# Side-chain replacements in a minibinder against a putative oxidoreductase

The starting design was a 77-residue minibinder that laid four strands and a helix against a putative oxidoreductase from Alphaproteobacteria.

Target sequence: MADPHDQAARGAGTAAGSRAADAHTRQPGLAGRKVAVTGGTTGIGRAIAVLLASEGARVFVCGRDSAHLADALARIREVGDGDGLALDLAERGNVARFFSAAEAYLGGLDIAVINAAVPADALMDEGEDDLAYQIAVDFSAVSQAPGGSVYVAAKTGIEGFAHALRGEVAERDIKVGLIEPGLTGADFQYPDLPPEEQRALIRRDEMLRAEDIAVATHFMLTQPRRCAVSLMRVESRLRR

Starting design: MSEYEVFSLKVKLKKEEHEVIIKKVGDEYLVTFRKYKLKKNGKTLKQEIAVYLNKKEAEALLIILESIQPLKKKFLS

The predicted pose of the binder on its target:
């Protein structure tokens, strides 16, 4: 629902300094934007879906587990508009099925957040942040070996391809952004790392919260038309 | 050893072409990223990155790349 004070705060009659700052810093909002989020029922994807819905976007999410979907939809609907579909995107045809269902619910599509996550047992490597790439193009969470050369090669290739894609679609007024998250807490991705240990890592600044990545995604999505944030690497301040 | 392509995608700009190709090779997936410089009389390979991924890694990459194709078709047409 629109707040008359928001319009008044942006209009004439505010303090002179406020008007100058507002004109200088005005950013596109998310109200009414049609957003699909893959992997949006837990972790980073859920935090993104909830934040964007709270900002007035309409969101459509998916995940494999129907109970996680129901829980995520309850949270999304507390703050905004959303729906979703329980399906496994790794199964053939399900990516197309997801986007068809998203367009049917939303009546079109303005934003796609492509957040592909893998089970935590694939994240036993050391030395690299294991959940990078979960938003827009989230790949790095799936491959690490000690020494990191395979991970670095795959990450570099994705960064190059995203750069090329951005160039291809820019004349069509489409922005492409890549977010590379560092180690981020998640309820279901770390079987050997209980929630209380994750909370301790977060308190020590050695692990991010999913909401930290959601805020970065929101920033990327709300830049003026001339500004495309093409790459954000978001890591905990300290390394564990 | 058996080998077959499971996915490919090209992105062509004014002076560059980029591609990603994924091939199943035995129990692994070979992912190749290529960058070409385009000229009037052809193209020249300028960069190639090739990496073997296991099944879980390849599936995550495929989800990303398969999501791009329908979005490109939707937004670009």
């Amino acid at each position: 629902m629109a707040d008359p004070h928001d319009q008044a705060a942006r209009g004439a009659g505010t303090a002179a300094g406020s008007r100058a700052a507002d004109a200088h810093t005005r950013q596109p909002g998310l109200a009414g934007r049609k957003v699909a989020v893959t992997g949006g029922t837990t972790g980073i994807g859920r935090a993104i879906a909830v934040l964007l819905a709270s900002e007035g976007a309409r969101v459509f999410v998916c995940g494999r587990d129907s109970a996680h979907l129901a829980d995520a939809l309850a949270r999304i609907r507390e703050v905004g508009d959303g729906d979703g579909l329980a399906l496994d995107l790794a199964e053939r045809g399900n990516v197309a099925r997801f986007f068809s269902a998203a367009e049917a619910y939303l009546g079109g599509l303005d934003i796609a957040v492509i957040n592909a996550a893998v089970p935590a047992d694939a994240l036993m490597d050391e030395g690299e942040d294991d959940l990078a790439y979960q938003i827009a193009v989230d790949f790095s969470a799936v491959s690490q070996a000690p020494g990191g050369s395979v991970y670095v090669a795959a990450k570099t290739g994705i960064e190059g391809f995203a750069h090329a894609l951005r160039g291809e679609v820019a004349e069509r007024d489409i922005k492409v952004g890549l977010i590379e998250p560092g180690l981020t807490g998640a309820d279901f991705q770390y079987p050997d790392l209980p929630p209380e240990e994750q909370r301790a890592l977060i308190r020590r600044d050695e692990m991010l919260r999913a909401e930290d990545i959601a805020v970065a995604t929101h920033f990327m999505l709300t830049q003026p038309r001339r500004c495309a944030v093409s790459l954000m690497r978001v890591e905990s301040r300290l390394r564990r | 050893m058996s080998e077959y392509e499971v996915f490919s995608l090209k992105v062509k700009l004014k002076k560059e072409e980029h591609e990603v190709i994924i091939k199943k090779v035995g129990d692994e997936y070979l992912v190749t990223f290529r960058k070409y410089k385009l000229k009037k009389n052809g193209k020249t390979l300028k960069q190639e990155i090739a990496v073997y991924l296991n099944k879980k890694e390849a599936e995550a990459l495929l989800i990303i790349l398969e999501s791009i194709q329908p979005l490109k078709k939707k937004f670009l047409s």

The binder's strands covered a helical stretch of the target from V150 to E168, with several side chains converging on target F161. The binder's helix ran past target A90, A116, I114 and F99 and ended beside R172 and I174. All structures and changes in binding described here were computed, not measured. Each step modified the best design so far, called the parent sequence.

## 1. Position 59

The first replacement was E to D at position 59 of the binder helix, where the glutamate grazed target A90. Predicted binding was essentially unchanged, and the parent sequence was kept. The pose shifted and D59 settled against target A90, so a shorter side chain with the same charge appeared to serve equally well.

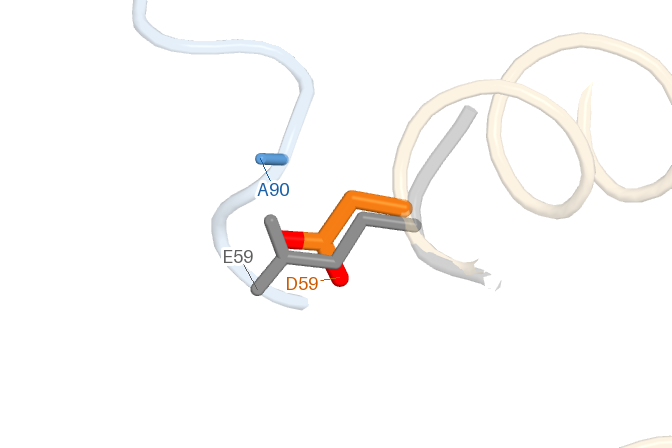
E to D at binder position 59 beside target A90, with the old side chain gray, the new one orange and the target blue. The close-ups each come from a single predicted structure, whose polar contacts are dashed; a bond that most other predictions lack is treated as absent in the text.

## 2. Positions 33 and 61

This step combined F to S at position 33, in the third strand, with L to K at position 61, in the helix. Both original residues contacted target I158, and F33 also covered target G157 and F161. With both replacements in place, predicted binding was weaker than for the parent sequence. No reliable pose emerged. Losing an aromatic ring or bringing charge to this nonpolar patch could each have been responsible.

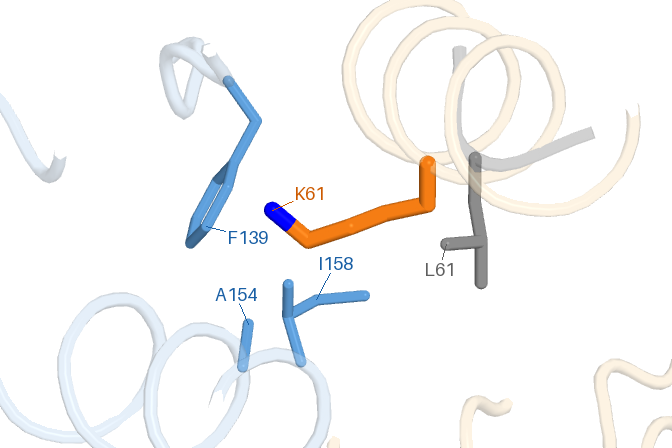
L to K at binder position 61, with target F139, A154 and I158.

## 3. Position 57

E to Q at position 57 neutralized a binder helix residue that had no consistent target contact. Modelled target engagement was comparable to that of the parent sequence, which was retained. Q57 only brushed target V118 and A122, suggesting that the charge mattered little in this pose.

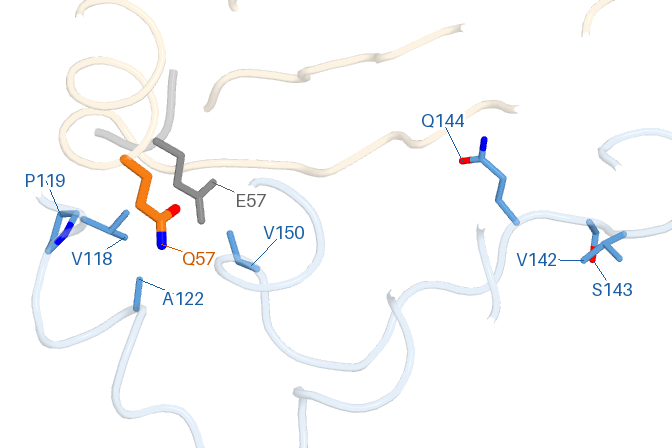
E to Q at binder position 57, with target residues including V118, P119 and A122.

## 4. Positions 9 and 75

L to I at position 9 was paired with F to W at position 75. Binder L9, in the first strand, rested on target F161, while F75, near the helix end, met target L109, D110 and I174. Predicted binding improved, and this variant became the parent sequence.

In a shifted pose, I9 stayed on target F161, while W75 contacted target V169 and I174 and made a backbone hydrogen bond to R172. Binder K12 gained a backbone hydrogen bond to target E168, and binder V11 and L76 reached target L165 and E168, respectively. Some packing was lost, including that of binder F33 against target F161. The larger ring may have seated the helix end better, but neither replacement was tested alone.

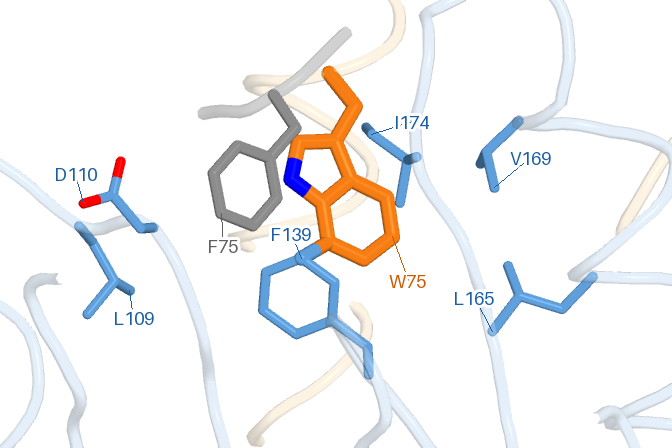
F to W at binder position 75, with target residues including L109, V169 and I174.

## 5. Position 11

V to W at position 11 enlarged a first-strand residue nestled among target F161, A164, L165 and E168. With tryptophan in place, binding was predicted to be weaker than for the parent sequence. The binder could not be placed with confidence, possibly because a space suited to valine could not hold an indole ring.

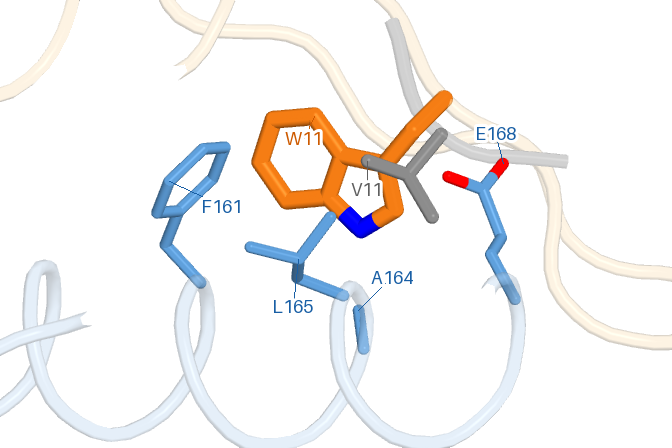
V to W at binder position 11, with target F161, A164, L165 and E168.

## 6. Positions 33 and 66

F to Y at position 33 came with E to D at position 66. Binder F33 lay over target G157 and I158, and E66, in the helix, lay against target V95. The computed effect was reduced engagement relative to the parent sequence. Y33 contacted target G157, G160 and F161 but left I158, while D66 scarcely reached target V95. Either a hydroxyl on a nonpolar surface or the shorter acid might explain the loss.

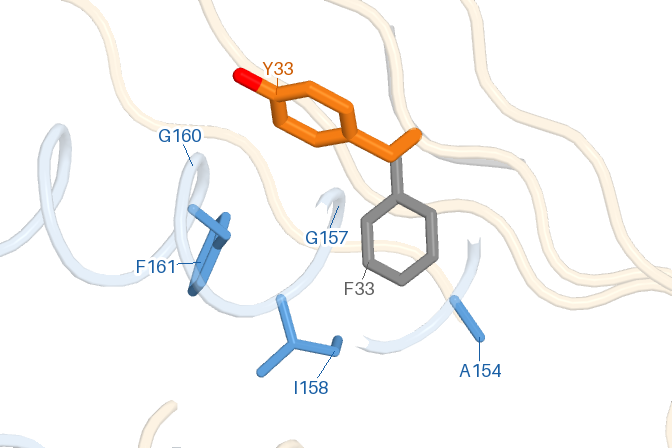
F to Y at binder position 33, with target A154, G157, I158, G160 and F161.

## 7. Position 72

K to Y at position 72 replaced a helix lysine that touched target L165 and formed a salt bridge with target E168. Predicted binding weakened relative to the parent sequence. Y72 contacted target L165, E168 and V169 and hydrogen-bonded to E168, while binder V51 lost contact with target A153. The added packing and neutral hydrogen bond apparently did not compensate for the charge pair.

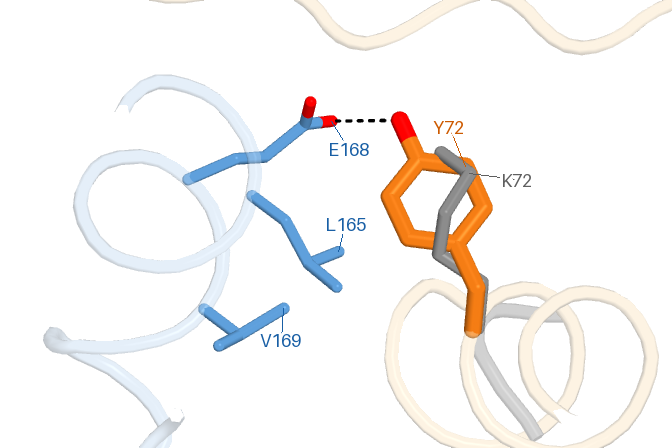
K to Y at binder position 72, with target L165, E168 and V169.

## 8. Position 61

L to T at position 61 put a smaller, more polar residue where leucine met target I158. With threonine in place, predicted binding was about the same, and the parent sequence stood. T61 made only slight contact with target I158, and binder K74 regained packing against target E103. The full leucine contact therefore seemed dispensable.

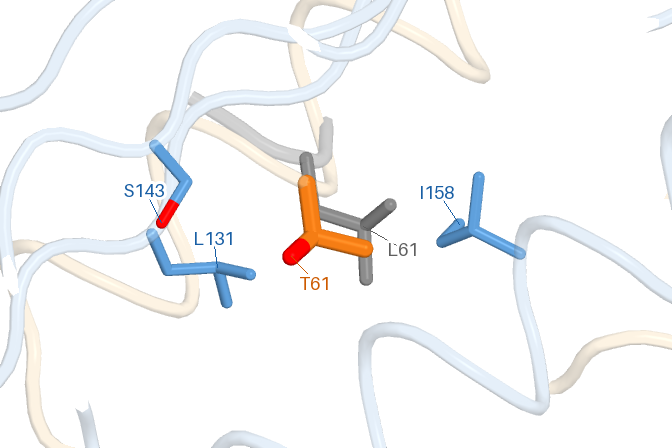
L to T at binder position 61, with target L131, S143 and I158.

## 9. Positions 60 and 76

The binder helix received A to L at position 60 and L to S at position 76. A60 skimmed target A116 and A117, while L76 lay against target E168 and R172, with a backbone hydrogen bond to the latter. Modelled engagement fell relative to the parent sequence, and no dependable pose was found. Crowding at position 60 and lost packing at position 76 were both plausible causes.

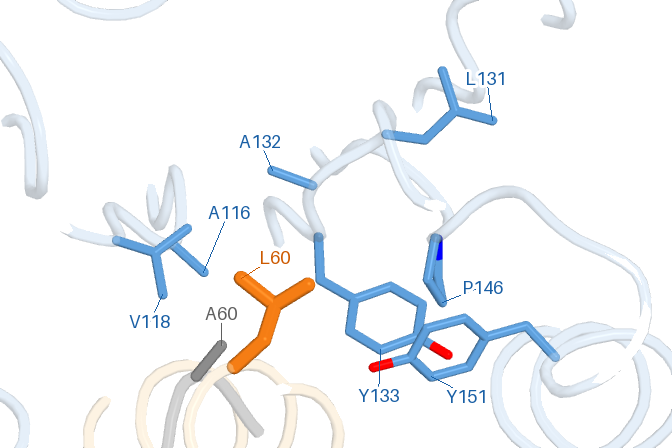
A to L at binder position 60, with target residues including A116, V118 and Y151.

## 10. Positions 9 and 75

I to R at position 9 accompanied W to Y at position 75. Binder I9 sat on target F161, and W75 on target V169 and I174. Predicted binding weakened greatly relative to the parent sequence, leaving the pose uncertain. A charge beside target F161 would probably be costly to bury, although the smaller ring at position 75 may also have contributed.

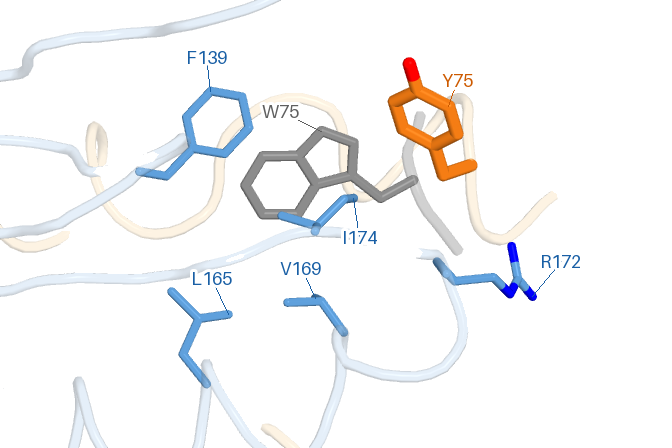
W to Y at binder position 75, overlaid on the parent pose, with target residues including V169, R172 and I174.

## 11. Positions 71 and 76

This step made L to I at position 71 and L to Y at position 76. Binder L71 contacted target F99, and L76 contacted target E168 and R172. With the pair in place, expected binding was far weaker than for the parent sequence. No trustworthy pose was available to explain this, though a beta-branched residue in the helix or a bulky ring at its end could have disturbed the fit.

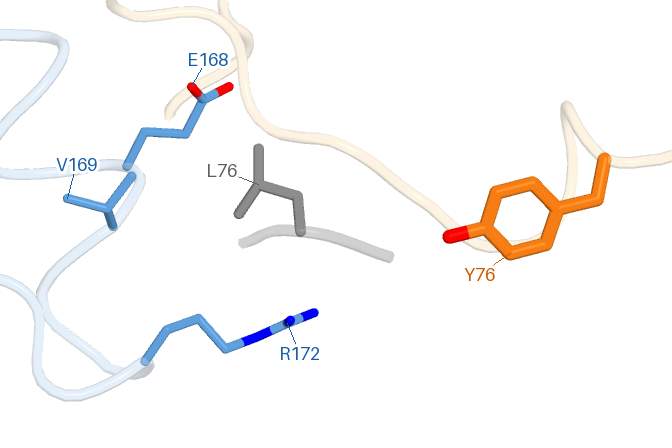
L to Y at binder position 76, overlaid on the parent pose, with target E168, V169 and R172.

## 12. Position 65

L to P at position 65 altered a mid-helix residue that leaned on target F161. Computed engagement was sharply reduced relative to the parent sequence, with no well-defined pose. Proline lacks the backbone NH needed for helical hydrogen bonding, so it probably distorted the helix as well as removing the leucine contact.

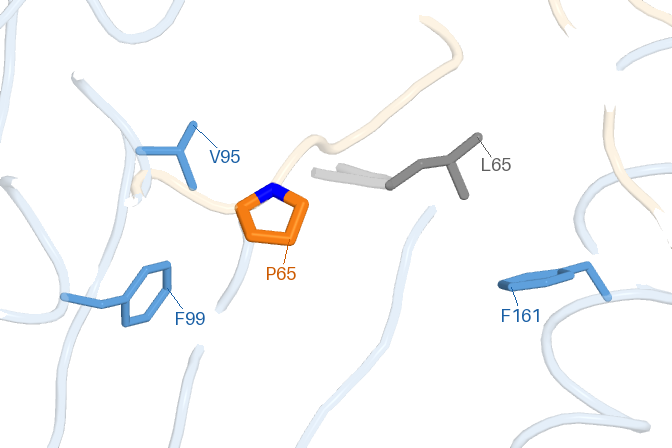
L to P at binder position 65, overlaid on the parent pose, with target V95, F99 and F161.

## 13. Position 59

E to L at position 59 removed the charge from a residue that rested on target A90 in the parent sequence. Predicted binding weakened greatly, and the binder's placement became unreliable. That small contact did not explain so large an effect. Since aspartate had been tolerated in the starting design, the position may favor an acidic or at least polar side chain.

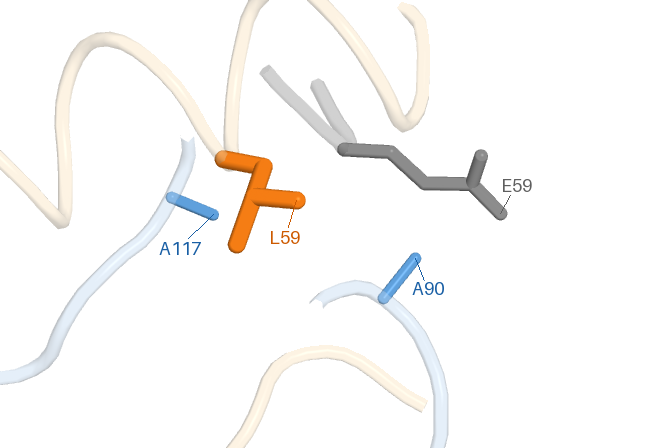
E to L at binder position 59, with target A90 and A117.

## 14. Position 66

E to Y at position 66 introduced a ring where glutamate lay against target V95. With tyrosine in place, modelled binding was much weaker than for the parent sequence, and no pose could be trusted. Together with the less direct evidence from aspartate in step 6, this suggested that glutamate's combination of reach and charge suited the site.

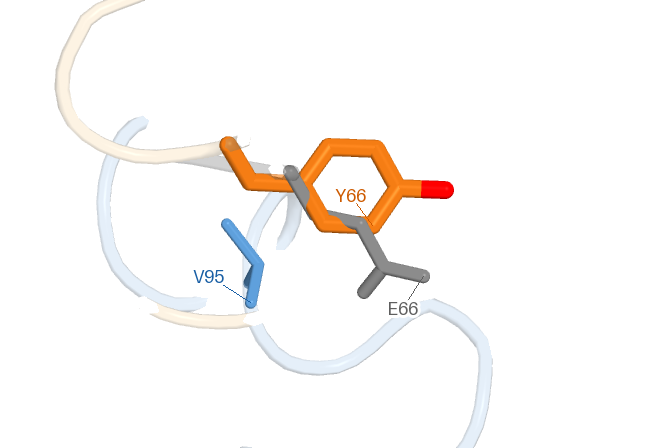
E to Y at binder position 66, overlaid on the parent pose, with target V95.

## 15. Positions 64 and 75

I to L at position 64 was combined with W to F at position 75. Binder I64 contacted target I114, A116 and S143, and W75 contacted target V169, R172 and I174. Predicted engagement was reduced relative to the parent sequence.

L64 met target I114 and Y133, while F75 met target L109 and I174 without the backbone hydrogen bond to R172. Binder K12 and L76 lost their step 4 contacts with target E168. This was consistent with a role for tryptophan, although the altered shape at position 64 could also have mattered.

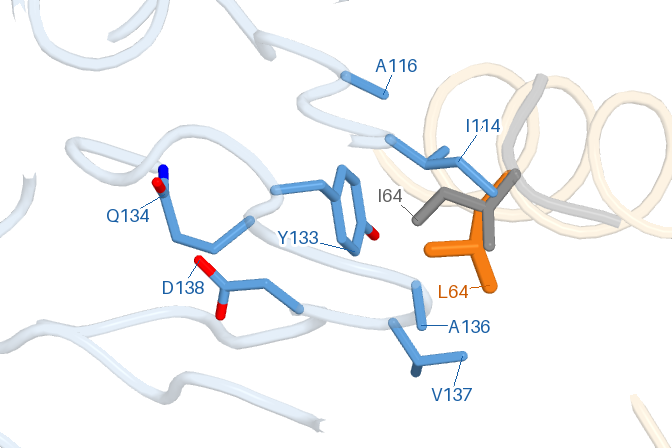
I to L at binder position 64, with target residues including I114, A116 and Y133.

## 16. Position 74

K to I at position 74 replaced a helix lysine that formed a salt bridge with target E103. Predicted binding improved greatly, and the variant became the parent sequence.

I74 lay against target E103 and L109. Binder P70 gained contacts with target A96 and F99, and binder I64 with target I135. Binder K12 lost its hydrogen bond to target E168, and binder I63 and K72 lost packing against target A90 and L165, respectively. Nonpolar packing here was probably worth more than a salt bridge competing with water.

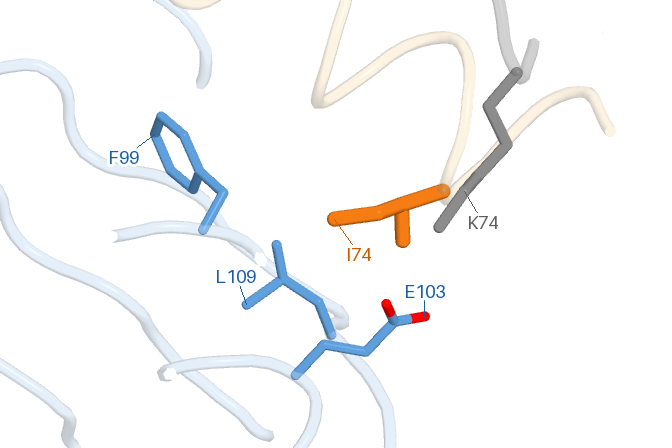
K to I at binder position 74, with the earlier binder overlaid on the new pose beside target F99, E103 and L109.

## 17. Position 52

Y to W at position 52 enlarged a fourth-strand residue that only grazed target V150. With tryptophan in place, predicted binding was about the same as for the parent sequence, which was kept. W52 made the same marginal contact, so the larger ring apparently found nothing more to cover.

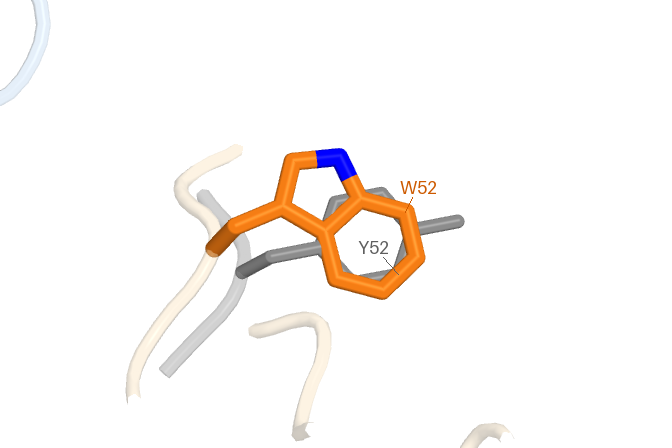
Y to W at binder position 52, with no target residue near enough to be drawn.

## The resulting design and the target's preferences

The best design came from step 16 and was predicted to bind far better than the starting design. It carried L to I at position 9, K to I at position 74 and F to W at position 75. In its modelled complex, W75 lay among target L109, I111, D138 and I174 and hydrogen-bonded to the backbone of L109.

Final design: MSEYEVFSIKVKLKKEEHEVIIKKVGDEYLVTFRKYKLKKNGKTLKQEIAVYLNKKEAEALLIILESIQPLKKIWLS

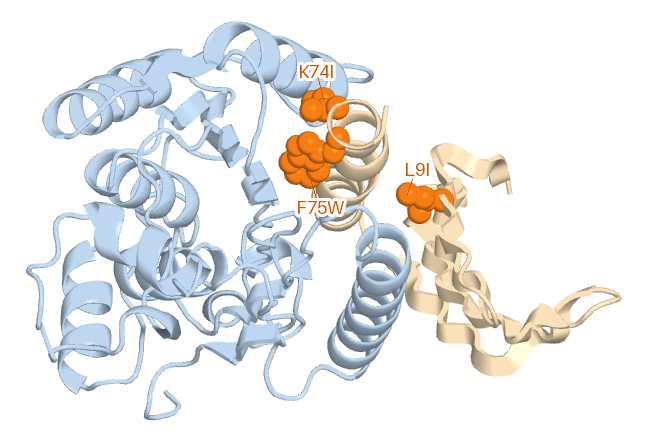
The final complex, with the target pale blue, the binder pale orange and the side chains that differ from the start as orange spheres.

The predictions favored nonpolar cover for the target helix around F161, supplied by binder I9, a compact V11, V20, F33, L65 and I68. They also favored hydrophobic residues along the rest of the binder helix: I64 at target I114, L71 at target F99, I74 and W75 around target L109, and L76 at target R172. Isoleucine at position 74 was the only gain traced to a single replacement.

Charge was favored selectively, with binder K72 paired to target E168, an acid at binder position 59 and glutamate at 66. Binder positions 52, 57 and 61 each tolerated a replacement. The predictions argued against large aromatic rings at binder positions 11, 66 and 72, leucine at 59 and proline at 65. Less certainly, because the replacements came in pairs, they disfavored positive charge at 9 or 61 and hydroxyl-bearing residues at 33 or 76.